User: How can an antibody grip a largely helical surface where acidic side chains lie among hydrophobic ones? The target is the ATP-dependent Clp protease adaptor protein ClpS from Bacteroidia.

Target sequence: MTSKETKRKPDSGKQNEACGGYSLILHNDDVHNFDYVIEALVDICDHDYEQAIQCTLITHHKGSCDIRKGKFETLKQMKDALQQRELNSTIDILT

Starting antibody Fv: VH: QVQLVQSGAEVKKPGASVKVSCKASGYTFTAYRLNWVRQAPGQGLEWMGWINPVTGNTNYAQKVQGRVTMTADTSTSTAYMDLRSLRSDDTAVYYCARFDTTGSGTDDDVWGQGTTVTVSS VL: DIVMTQTPLSLSVTPGQPASISCKSSQSHDLPFLHLLRYWYLQKPGQPPQLLIYKLSNRASGVPDRFSGSGSGTDFTLKISRVEAEDVGIYYCMQGLQSPYTFGQGTKVEIK

A model of the two together, with the target as the first chain:
């Protein structure tokens, strides 16, 4: 495989997301009800409702939840979008 | 004010394609999914799909799967719905909509004005 | 697909009288909050749909308190305590639980 092809394949993009090396972490607050958080996860982070409900419950009970893995750029966009909906999140490096 | 403004009416022949635009203003385009809903004359509402403007991910209704492509341009806050291989039963008003997603009671749905697409031979 | 079945499909109502529209979902979900993903819309002639009730029972902004939503399991109801002339149009229920999101067939409300 030549170096000219390293940046072009869409299929590699999915693998790169899986191997992006970052986690997006949602943090609990005492301001927003469960419905608010669930809808944000569905809209912004591509959760289905069952996943969003589970992550919301984990965030409430444990204080935080790993809600998405991927590349920094993608997670940064999600973090900024969550911030616009007044939800607190951080991006951590996967080990 | 929060708005979704759609492109104008289209008349098409069977087999053609149509691309409807939906320009958002007054809210953060990337913070919400955008839905497309159509309504054939005298008929009810039919959900076609949504796009996540952040990721570009889409979810299409099975009835239009394979014929529809939804895209979003975050630099212009504009979503597009491209429907191909048009048939006469695709004649409808096409709406873009941001559904109420906050649960807080402060946001309402935002619907575009609708785009009439007529497919006739 | 979740099928939403409305009854009746048409209502003719004397002004000032109550009206009730039923919507039945072909599936329910046992998880908390999922039953709340039920919505009611009014479409007046020549207009886009407008949201009346979100998440089962919450009135959208500007919706008069004569409108109320309720339900449990698969059965959901929109009630209008006193129908007014401005309430004419076609009412749709919708489920937002799972894709494809689906609407009921519509209930046309007229004044007689």
């Amino acid at each position: 495989m030549t170096s000219k092809e390293t940046k072009r394949k869409p299929d590699s993009g999915k693998q790169n997301e899986a191997c992006g090396g970052y986690s997006l972490i949602l943090h609990n607050d005492d301001v927003h009800n469960f419905d608010y958080v669930i809808e944000a996860l569905v809209d912004i982070c591509d959760h289905d409702y069952e996943q969003a409900i589970q992550c919301t419950l984990i965030t409430h009970h444990k204080g935080s939840c790993d809600i998405r893995k991927g590349k920094f750029e993608t997670l940064k966009q999600m973090k900024d979008a969550l911030q616009q909906r007044e939800l607190n999140s951080t991006i951590d490096i996967l080990t | 004010q929060v708005q979704l403004v759609q492109s104008g009416a289209e008349v098409k022949k069977p087999g053609a394609s149509v691309k409807v635009s939906c320009k958002a203003s007054g809210y953060t385009f990337t913070a919400y999914r955008l839905n497309w809903v159509r309504q054939a004359p005298g008929q009810g509402l039919e959900w076609m799909g949504w796009i996540n403007p952040v990721t570009g991910n889409t979810n299409y209704a099975q009835k239009v799967q394979g014929r529809v492509t939804m895209t979003a341009d975050t630099s212009t806050s504009t979503a597009y719905m491209d429907l191909r291989s048009l048939r006469s039963d695709d004649t409808a008003v096409y709406y873009c909509a941001r559904f109420d997603t906050t649960g807080s009671g402060t946001d309402d749905d935002v619907w575009g004005q609708g785009t009439t697409v007529t497919v006739s031979s | 697909d979740i099928v939403m079945t409305q009854t009746p499909l048409s209502l003719s109502v004397t002004p000032g009288q109550p009206a009730s529209i039923s919507c039945k979902s072909s599936q329910s979900h046992d998880l908390p909050f999922l039953h709340l993903l039920r919505y009611w819309y009014l479409q007046k002639p020549g207009q886009p749909p407008q949201l009346l009730i979100y998440k089962l029972s919450n009135r959208a902004s500007g919706v008069p308190d004569r409108f109320s939503g309720s339900g449990s399991g698969t059965d959901f109801t929109l009630k209008i305590s006193r129908v007014e002339a401005e309430d004419v149009g076609i009412y749709y229920c919708m489920q937002g639980l799972q894709s494809p999101y689906t609407f009921g067939q519509g209930t046309k409300v007229e004044i007689k």

Advisor: It has to cover nonpolar patches while leaving nearby carboxylates with water or polar partners, since burying an unpaired charge is costly. Every structure and outcome here comes from computational prediction, with no laboratory measurement behind it. Numbering is sequential along each chain, and each mutant is compared with the baseline, the best design so far.

User: What does heavy-chain V54N with light-chain K55Y do?

Advisor: Heavy-chain V54 rests against target Q77, and light-chain K55 forms a salt bridge with target E39. The mutant underperforms in silico and cannot be placed reliably on the target. Losing a positive charge beside an acidic surface may hurt, but neither mutation is tested alone.

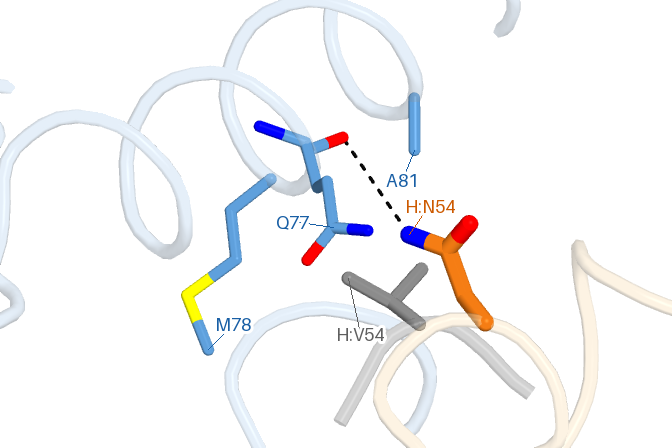
Heavy-chain V54N is shown near target Q77, M78 and A81, with the old side chain gray, the new one orange and target residues blue. Here and below, any dashes link polar atoms that lie close in one sampled model; the text follows the consensus of the predictions, so the two can differ.

User: And heavy-chain V54Y with light-chain L31M?

Advisor: The valine contacts target Q77, while the leucine lies against target E50. Predicted binding is reduced, and the arrangement of the complex is uncertain. Heavy-chain position 54 may suit a compact nonpolar residue, though both of its replacements come with another mutation.

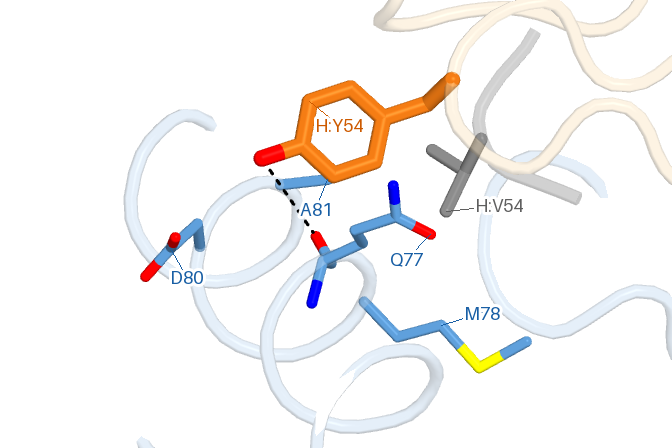
Heavy-chain V54Y is shown with target Q77, M78, D80 and A81.

User: What about heavy-chain T101Q?

Advisor: This CDR-H3 threonine only grazes target E39, D43 and R85. The mutant is a poorer predicted binder. No dependable bound structure emerges, and the threonine's faint contacts do not explain the loss.

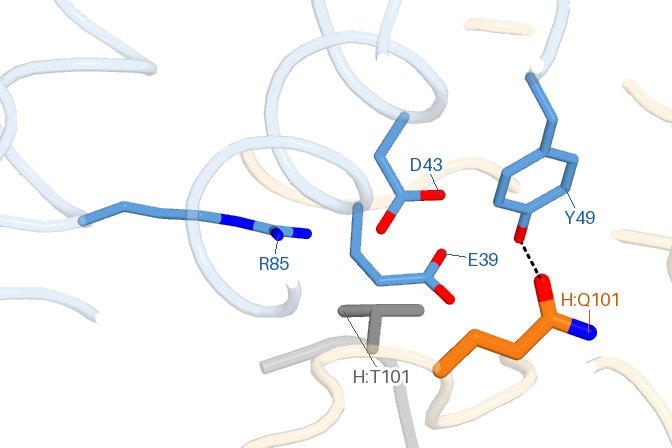
Heavy-chain T101Q appears with target E39, D43, Y49 and R85.

User: How does light-chain F33W/L37F fare?

Advisor: Both sit in CDR-L1, the phenylalanine against target F34 and I38, the leucine against target Y49. Predicted affinity is lower, with no trustworthy picture of the new contacts. Enlarging both side chains may crowd this hydrophobic patch, although either could be responsible.

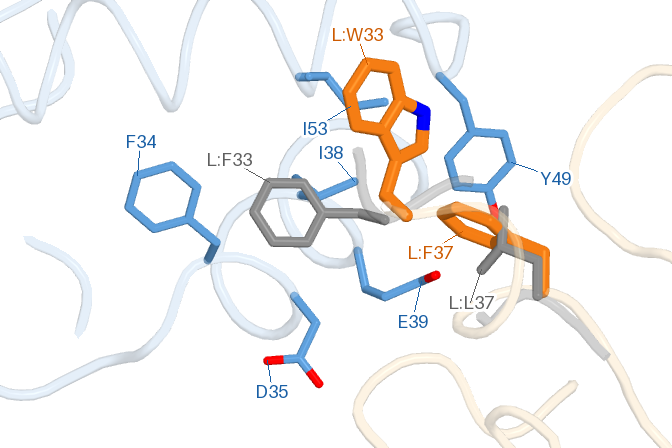
Light-chain F33W/L37F is drawn with target F34, I38, Y49 and their neighbors.

User: What happens with light-chain L31K/L36Y?

Advisor: Light-chain L31 touches target E50, whereas light-chain L36 has no consistent partner. Predicted binding is essentially unchanged, so the baseline stays. The lysine adds a salt bridge to target E50, and the tyrosine hydrogen-bonds to target D35. However, heavy-chain R33 loses its salt bridge to target D43, and heavy-chain N52 its packing against target D46, so gains and losses may cancel.

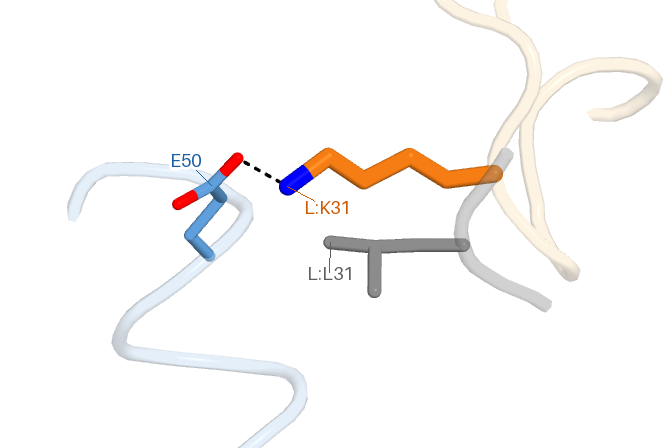
Light-chain L31K is shown beside target E50.

User: And light-chain L37W?

Advisor: The leucine lies against target Y49. The predicted effect is negative, and the binding geometry is unresolved. Both mutants with an aromatic ring here fall behind, which suggests limited room beside that tyrosine.

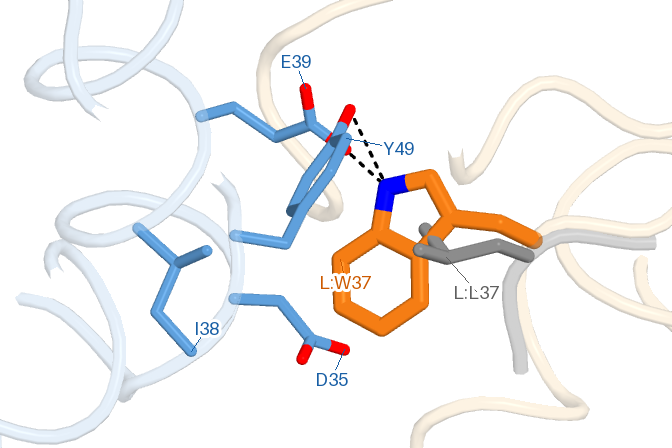
Light-chain L37W appears with target D35, I38, E39 and Y49.

User: What does heavy-chain D108N do?

Advisor: This CDR-H3 aspartate makes no lasting contact with the target. Its neutral replacement underperforms in silico, leaving no reliable complex to inspect. Interface contacts offer no explanation, though the aspartate might help shape its own loop.

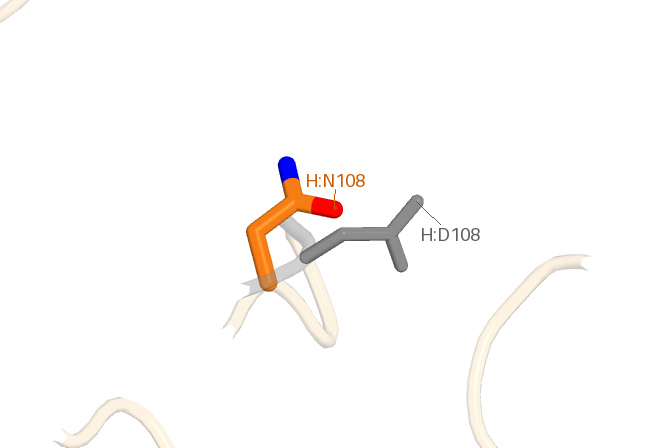
Heavy-chain D108N is shown with no target residue close enough to draw.

User: How about heavy-chain Y32E?

Advisor: The CDR-H1 tyrosine leans against target R85. Predicted affinity is lower, and the antibody's placement becomes uncertain. Glutamate could in principle pair with arginine, but it removes a broad ring and brings negative charge to an acidic target, either of which may be costly.

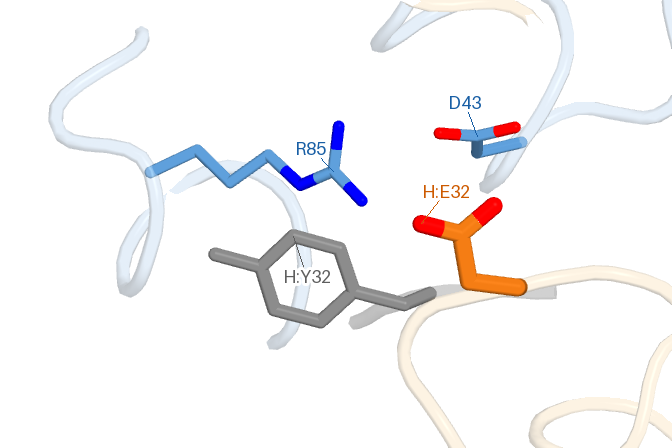
Heavy-chain Y32E is drawn with target D43 and R85.

User: And heavy-chain T102A?

Advisor: This CDR-H3 threonine contacts target Y36. The predicted effect is about neutral, and the starting design remains the baseline. Alanine settles against target E39 instead, suggesting that the threonine's hydroxyl is dispensable.

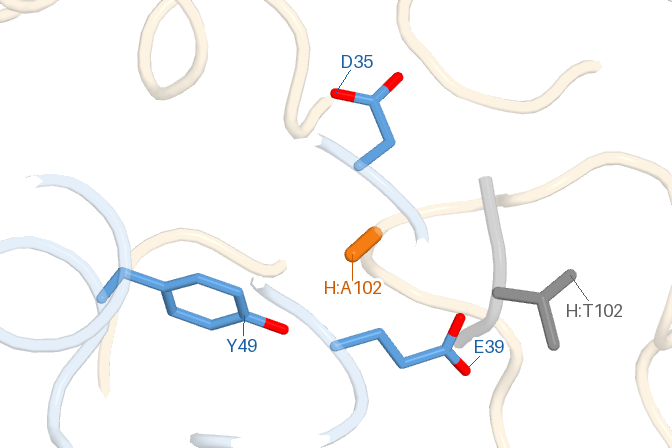
Heavy-chain T102A is shown near target D35, E39 and Y49, with the old binder laid onto the new pose.

User: What comes of heavy-chain T28A with light-chain F33Y?

Advisor: The threonine touches target Q84, and the phenylalanine touches target F34 and I38. This mutant is a far better predicted binder and becomes the baseline, carrying both mutations forward. Alanine keeps the contact with target Q84. Tyrosine lies against target D35, I38, Y49 and I53 and hydrogen-bonds to target E39. A ring tipped with a hydroxyl plausibly suits this mixed nonpolar and acidic patch without tryptophan's bulk, but the two mutations' contributions cannot be separated.

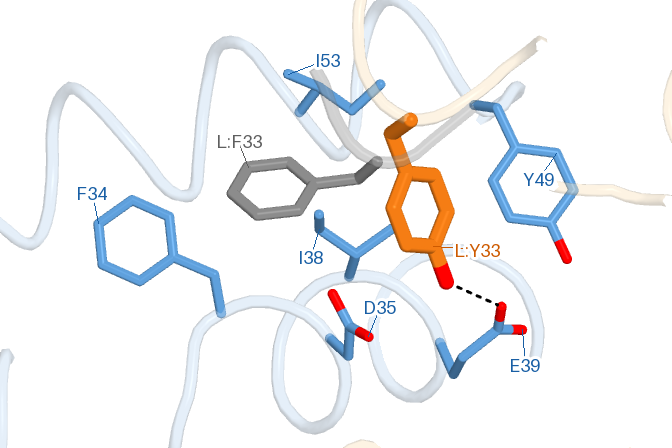
Light-chain F33Y appears with target F34, D35, I38, E39, Y49 and I53.

User: What does heavy-chain A31Q do?

Advisor: This CDR-H1 alanine nestles against target R85 and hydrogen-bonds to it through its own backbone. Predicted binding is sharply reduced. Glutamine keeps those contacts and adds hydrogen bonds to target Q84, R85 and the backbone of A81. Yet heavy-chain A28 and Y32 lose their packing against target Q84 and R85, and heavy-chain N52 loses its bond to the target D43 backbone. The longer side chain seems to gain contacts by displacing other parts of the interface.

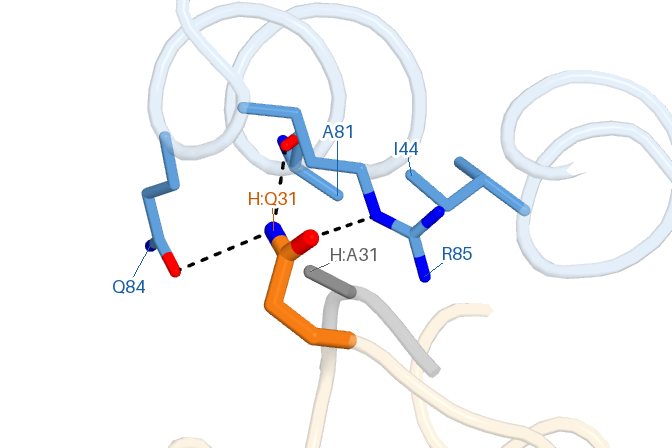
Heavy-chain A31Q is shown with target I44, A81, Q84 and R85.

User: And heavy-chain G103P with light-chain L34S?

Advisor: The glycine's backbone hydrogen-bonds to target N33, and the leucine covers target Y49 and I53. The mutant underperforms by a wide margin in silico, with no credible bound arrangement. Proline restricts the backbone and lacks an amide hydrogen, while serine gives up nonpolar surface, so either or both could matter.

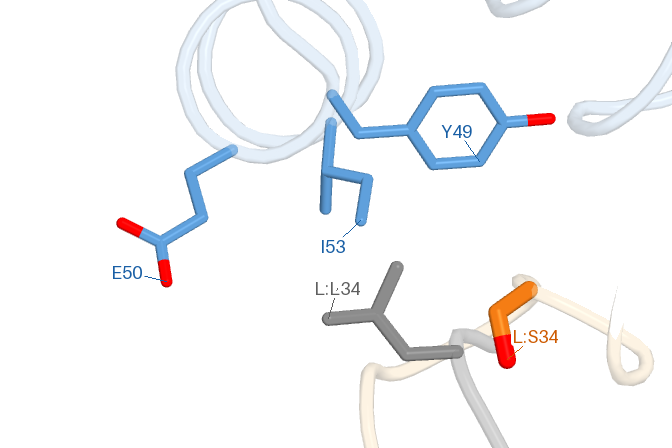
Light-chain L34S is drawn with target Y49, E50 and I53.

User: How does heavy-chain T101R fare?

Advisor: In this baseline the threonine just brushes target E39. The mutant outperforms the baseline in silico and replaces it. Arginine also only skims target E39, while neighboring heavy-chain T102 gains contact with that residue. No new salt bridge appears, so direct contacts explain little. Longer-range attraction to the acidic surface could be the reason, which fits the lack of benefit from neutral glutamine on the earlier baseline.

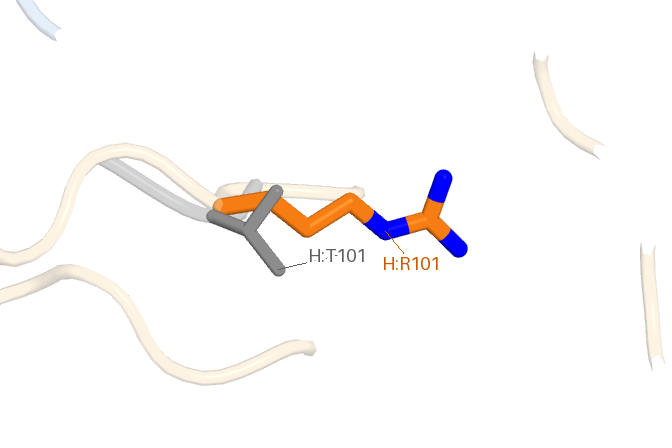
Heavy-chain T101R is shown with no target residue near enough to draw.

User: What about heavy-chain N52K with light-chain L34S?

Advisor: The CDR-H2 asparagine hydrogen-bonds to target D46 and the backbone of target I44, and the leucine contacts target Y49 and I53. The predicted effect is negative. Lysine forms a salt bridge with target D46, bonds to the target V42 backbone and touches target D43, while heavy-chain V54 gains contact with target I44. But target D46 loses its hydrogen bond from heavy-chain T55 and its packing with heavy-chain N57, and the serine finds no stable partner. The disturbed polar network, the serine or both may outweigh the new charge pair.

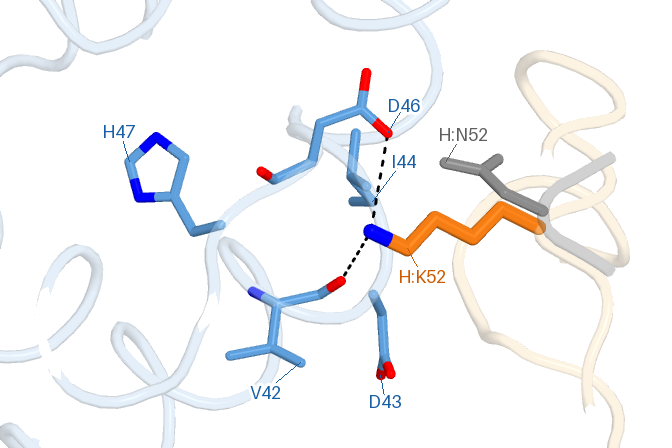
Heavy-chain N52K appears with target V42, D43, I44, D46 and H47.

User: And light-chain L34N?

Advisor: This again replaces the leucine lying on target Y49 and I53. Predicted binding is about the same, and the mutation is not kept. Asparagine makes only glancing contact with target Y49, while heavy-chain R33 gains a salt bridge to target D46. Either that compensates or the leucine's packing matters little, so lost packing alone may not explain the serine mutants.

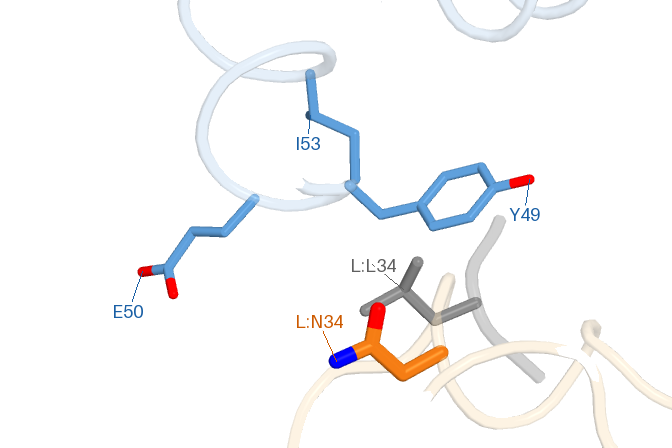
Light-chain L34N is shown with target Y49, E50 and I53.

User: What does light-chain L97V do?

Advisor: This CDR-L3 leucine scarcely reaches target Y49. Predicted affinity holds roughly level, and the baseline stays. Valine's contact is similarly faint, so there is probably little to gain or lose by this shortening.

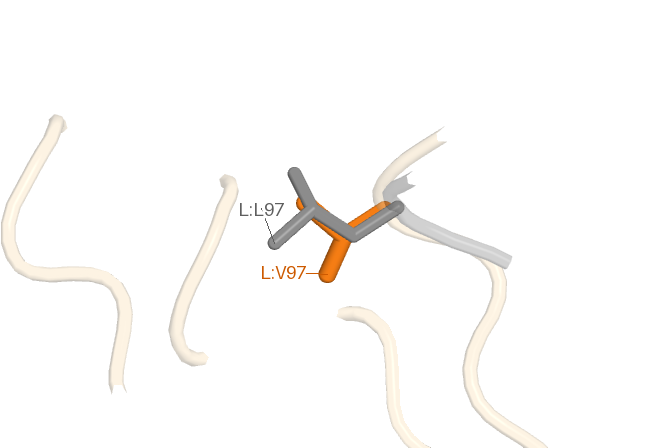
Light-chain L97V is shown with no target residue within drawing range.

User: How about heavy-chain A31W?

Advisor: The alanine sits against target R85, with its backbone hydrogen bond in place. The mutant is a far poorer predicted binder. Tryptophan keeps both interactions and hydrogen-bonds to target Q84, and new packing appears elsewhere at target D46, E50 and M78. However, heavy-chain V54 leaves target M78, and heavy-chain A28 and Y32 again lose target Q84 and R85. The parallel with glutamine suggests that this position needs to stay small.

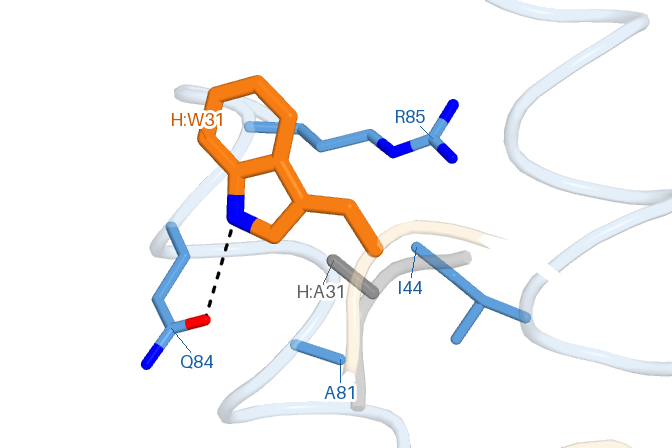
Heavy-chain A31W is drawn with target I44, A81, Q84 and R85.

User: And heavy-chain Y32F with light-chain L34S?

Advisor: The tyrosine rests on target R85, and the leucine on target Y49 and I53. Predicted binding is reduced. Phenylalanine preserves the contact with target R85, serine makes no persistent contact, and light-chain L97 now lies against target Y49. Every mutant containing this serine underperforms, making it a suspect, but it is never tested alone and the missing tyrosine hydroxyl may also matter.

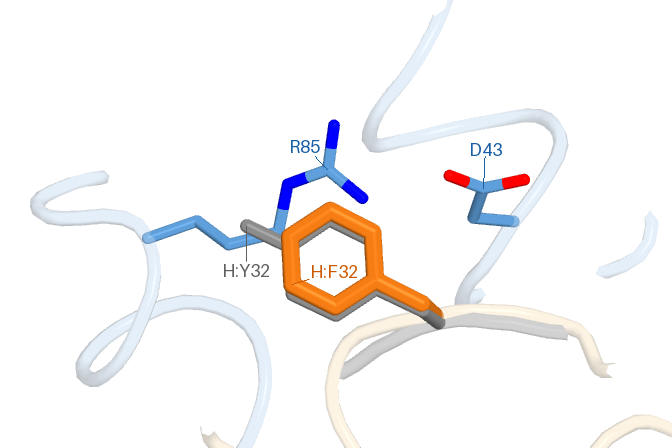
Heavy-chain Y32F appears with target D43 and R85.

User: Which design is best overall, and what does this target want from a binder?

Advisor: The best carries heavy-chain T28A/T101R and light-chain F33Y. It is a far better predicted binder than the start, with a confidently modelled interface.

Its sequence is: VH: QVQLVQSGAEVKKPGASVKVSCKASGYAFTAYRLNWVRQAPGQGLEWMGWINPVTGNTNYAQKVQGRVTMTADTSTSTAYMDLRSLRSDDTAVYYCARFDRTGSGTDDDVWGQGTTVTVSS VL: DIVMTQTPLSLSVTPGQPASISCKSSQSHDLPYLHLLRYWYLQKPGQPPQLLIYKLSNRASGVPDRFSGSGSGTDFTLKISRVEAEDVGIYYCMQGLQSPYTFGQGTKVEIK

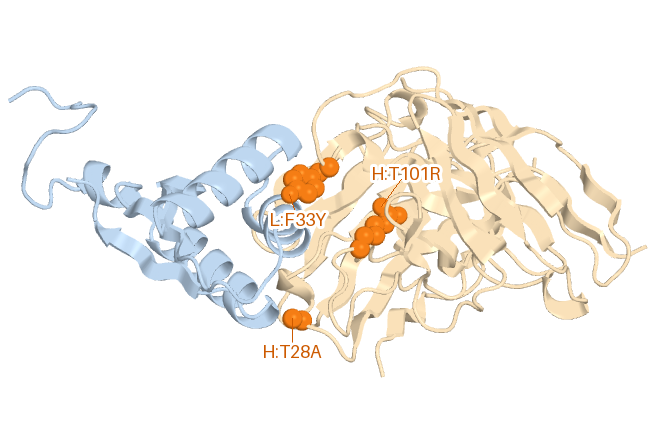
The whole final complex shows the target in pale blue and the binder in pale orange, with side chains that differ from the start as orange spheres.

In CDR-L1, the predictions favor light-chain Y33, introduced together with heavy-chain A28. In the final model it contacts target D35, I38 and I53, without its earlier hydrogen bond to target E39. Light-chain L34 and L37 cover target Y49. The former tolerates asparagine, while mutants with serine there, or aromatic rings at the latter, fare worse.

In CDR-H1, they favor small heavy-chain A31 and aromatic Y32 against target R85. In CDR-H2, short polar heavy-chain N52, T55 and N57 hydrogen-bond to target D46, and compact heavy-chain V54 meets target Q77 and M78. Positive charge appears to suit heavy-chain position 101 and possibly light-chain position 55, whose lysine ends up paired with target D35.

The predictions argue against bulk at heavy-chain position 31, glutamate at 32, glutamine at 101 and asparagine at 108. They also give no advantage to the mutants whose new side chains form salt bridges while established contacts slip. What they favor is side chains that match the local chemistry and leave their neighbors in place.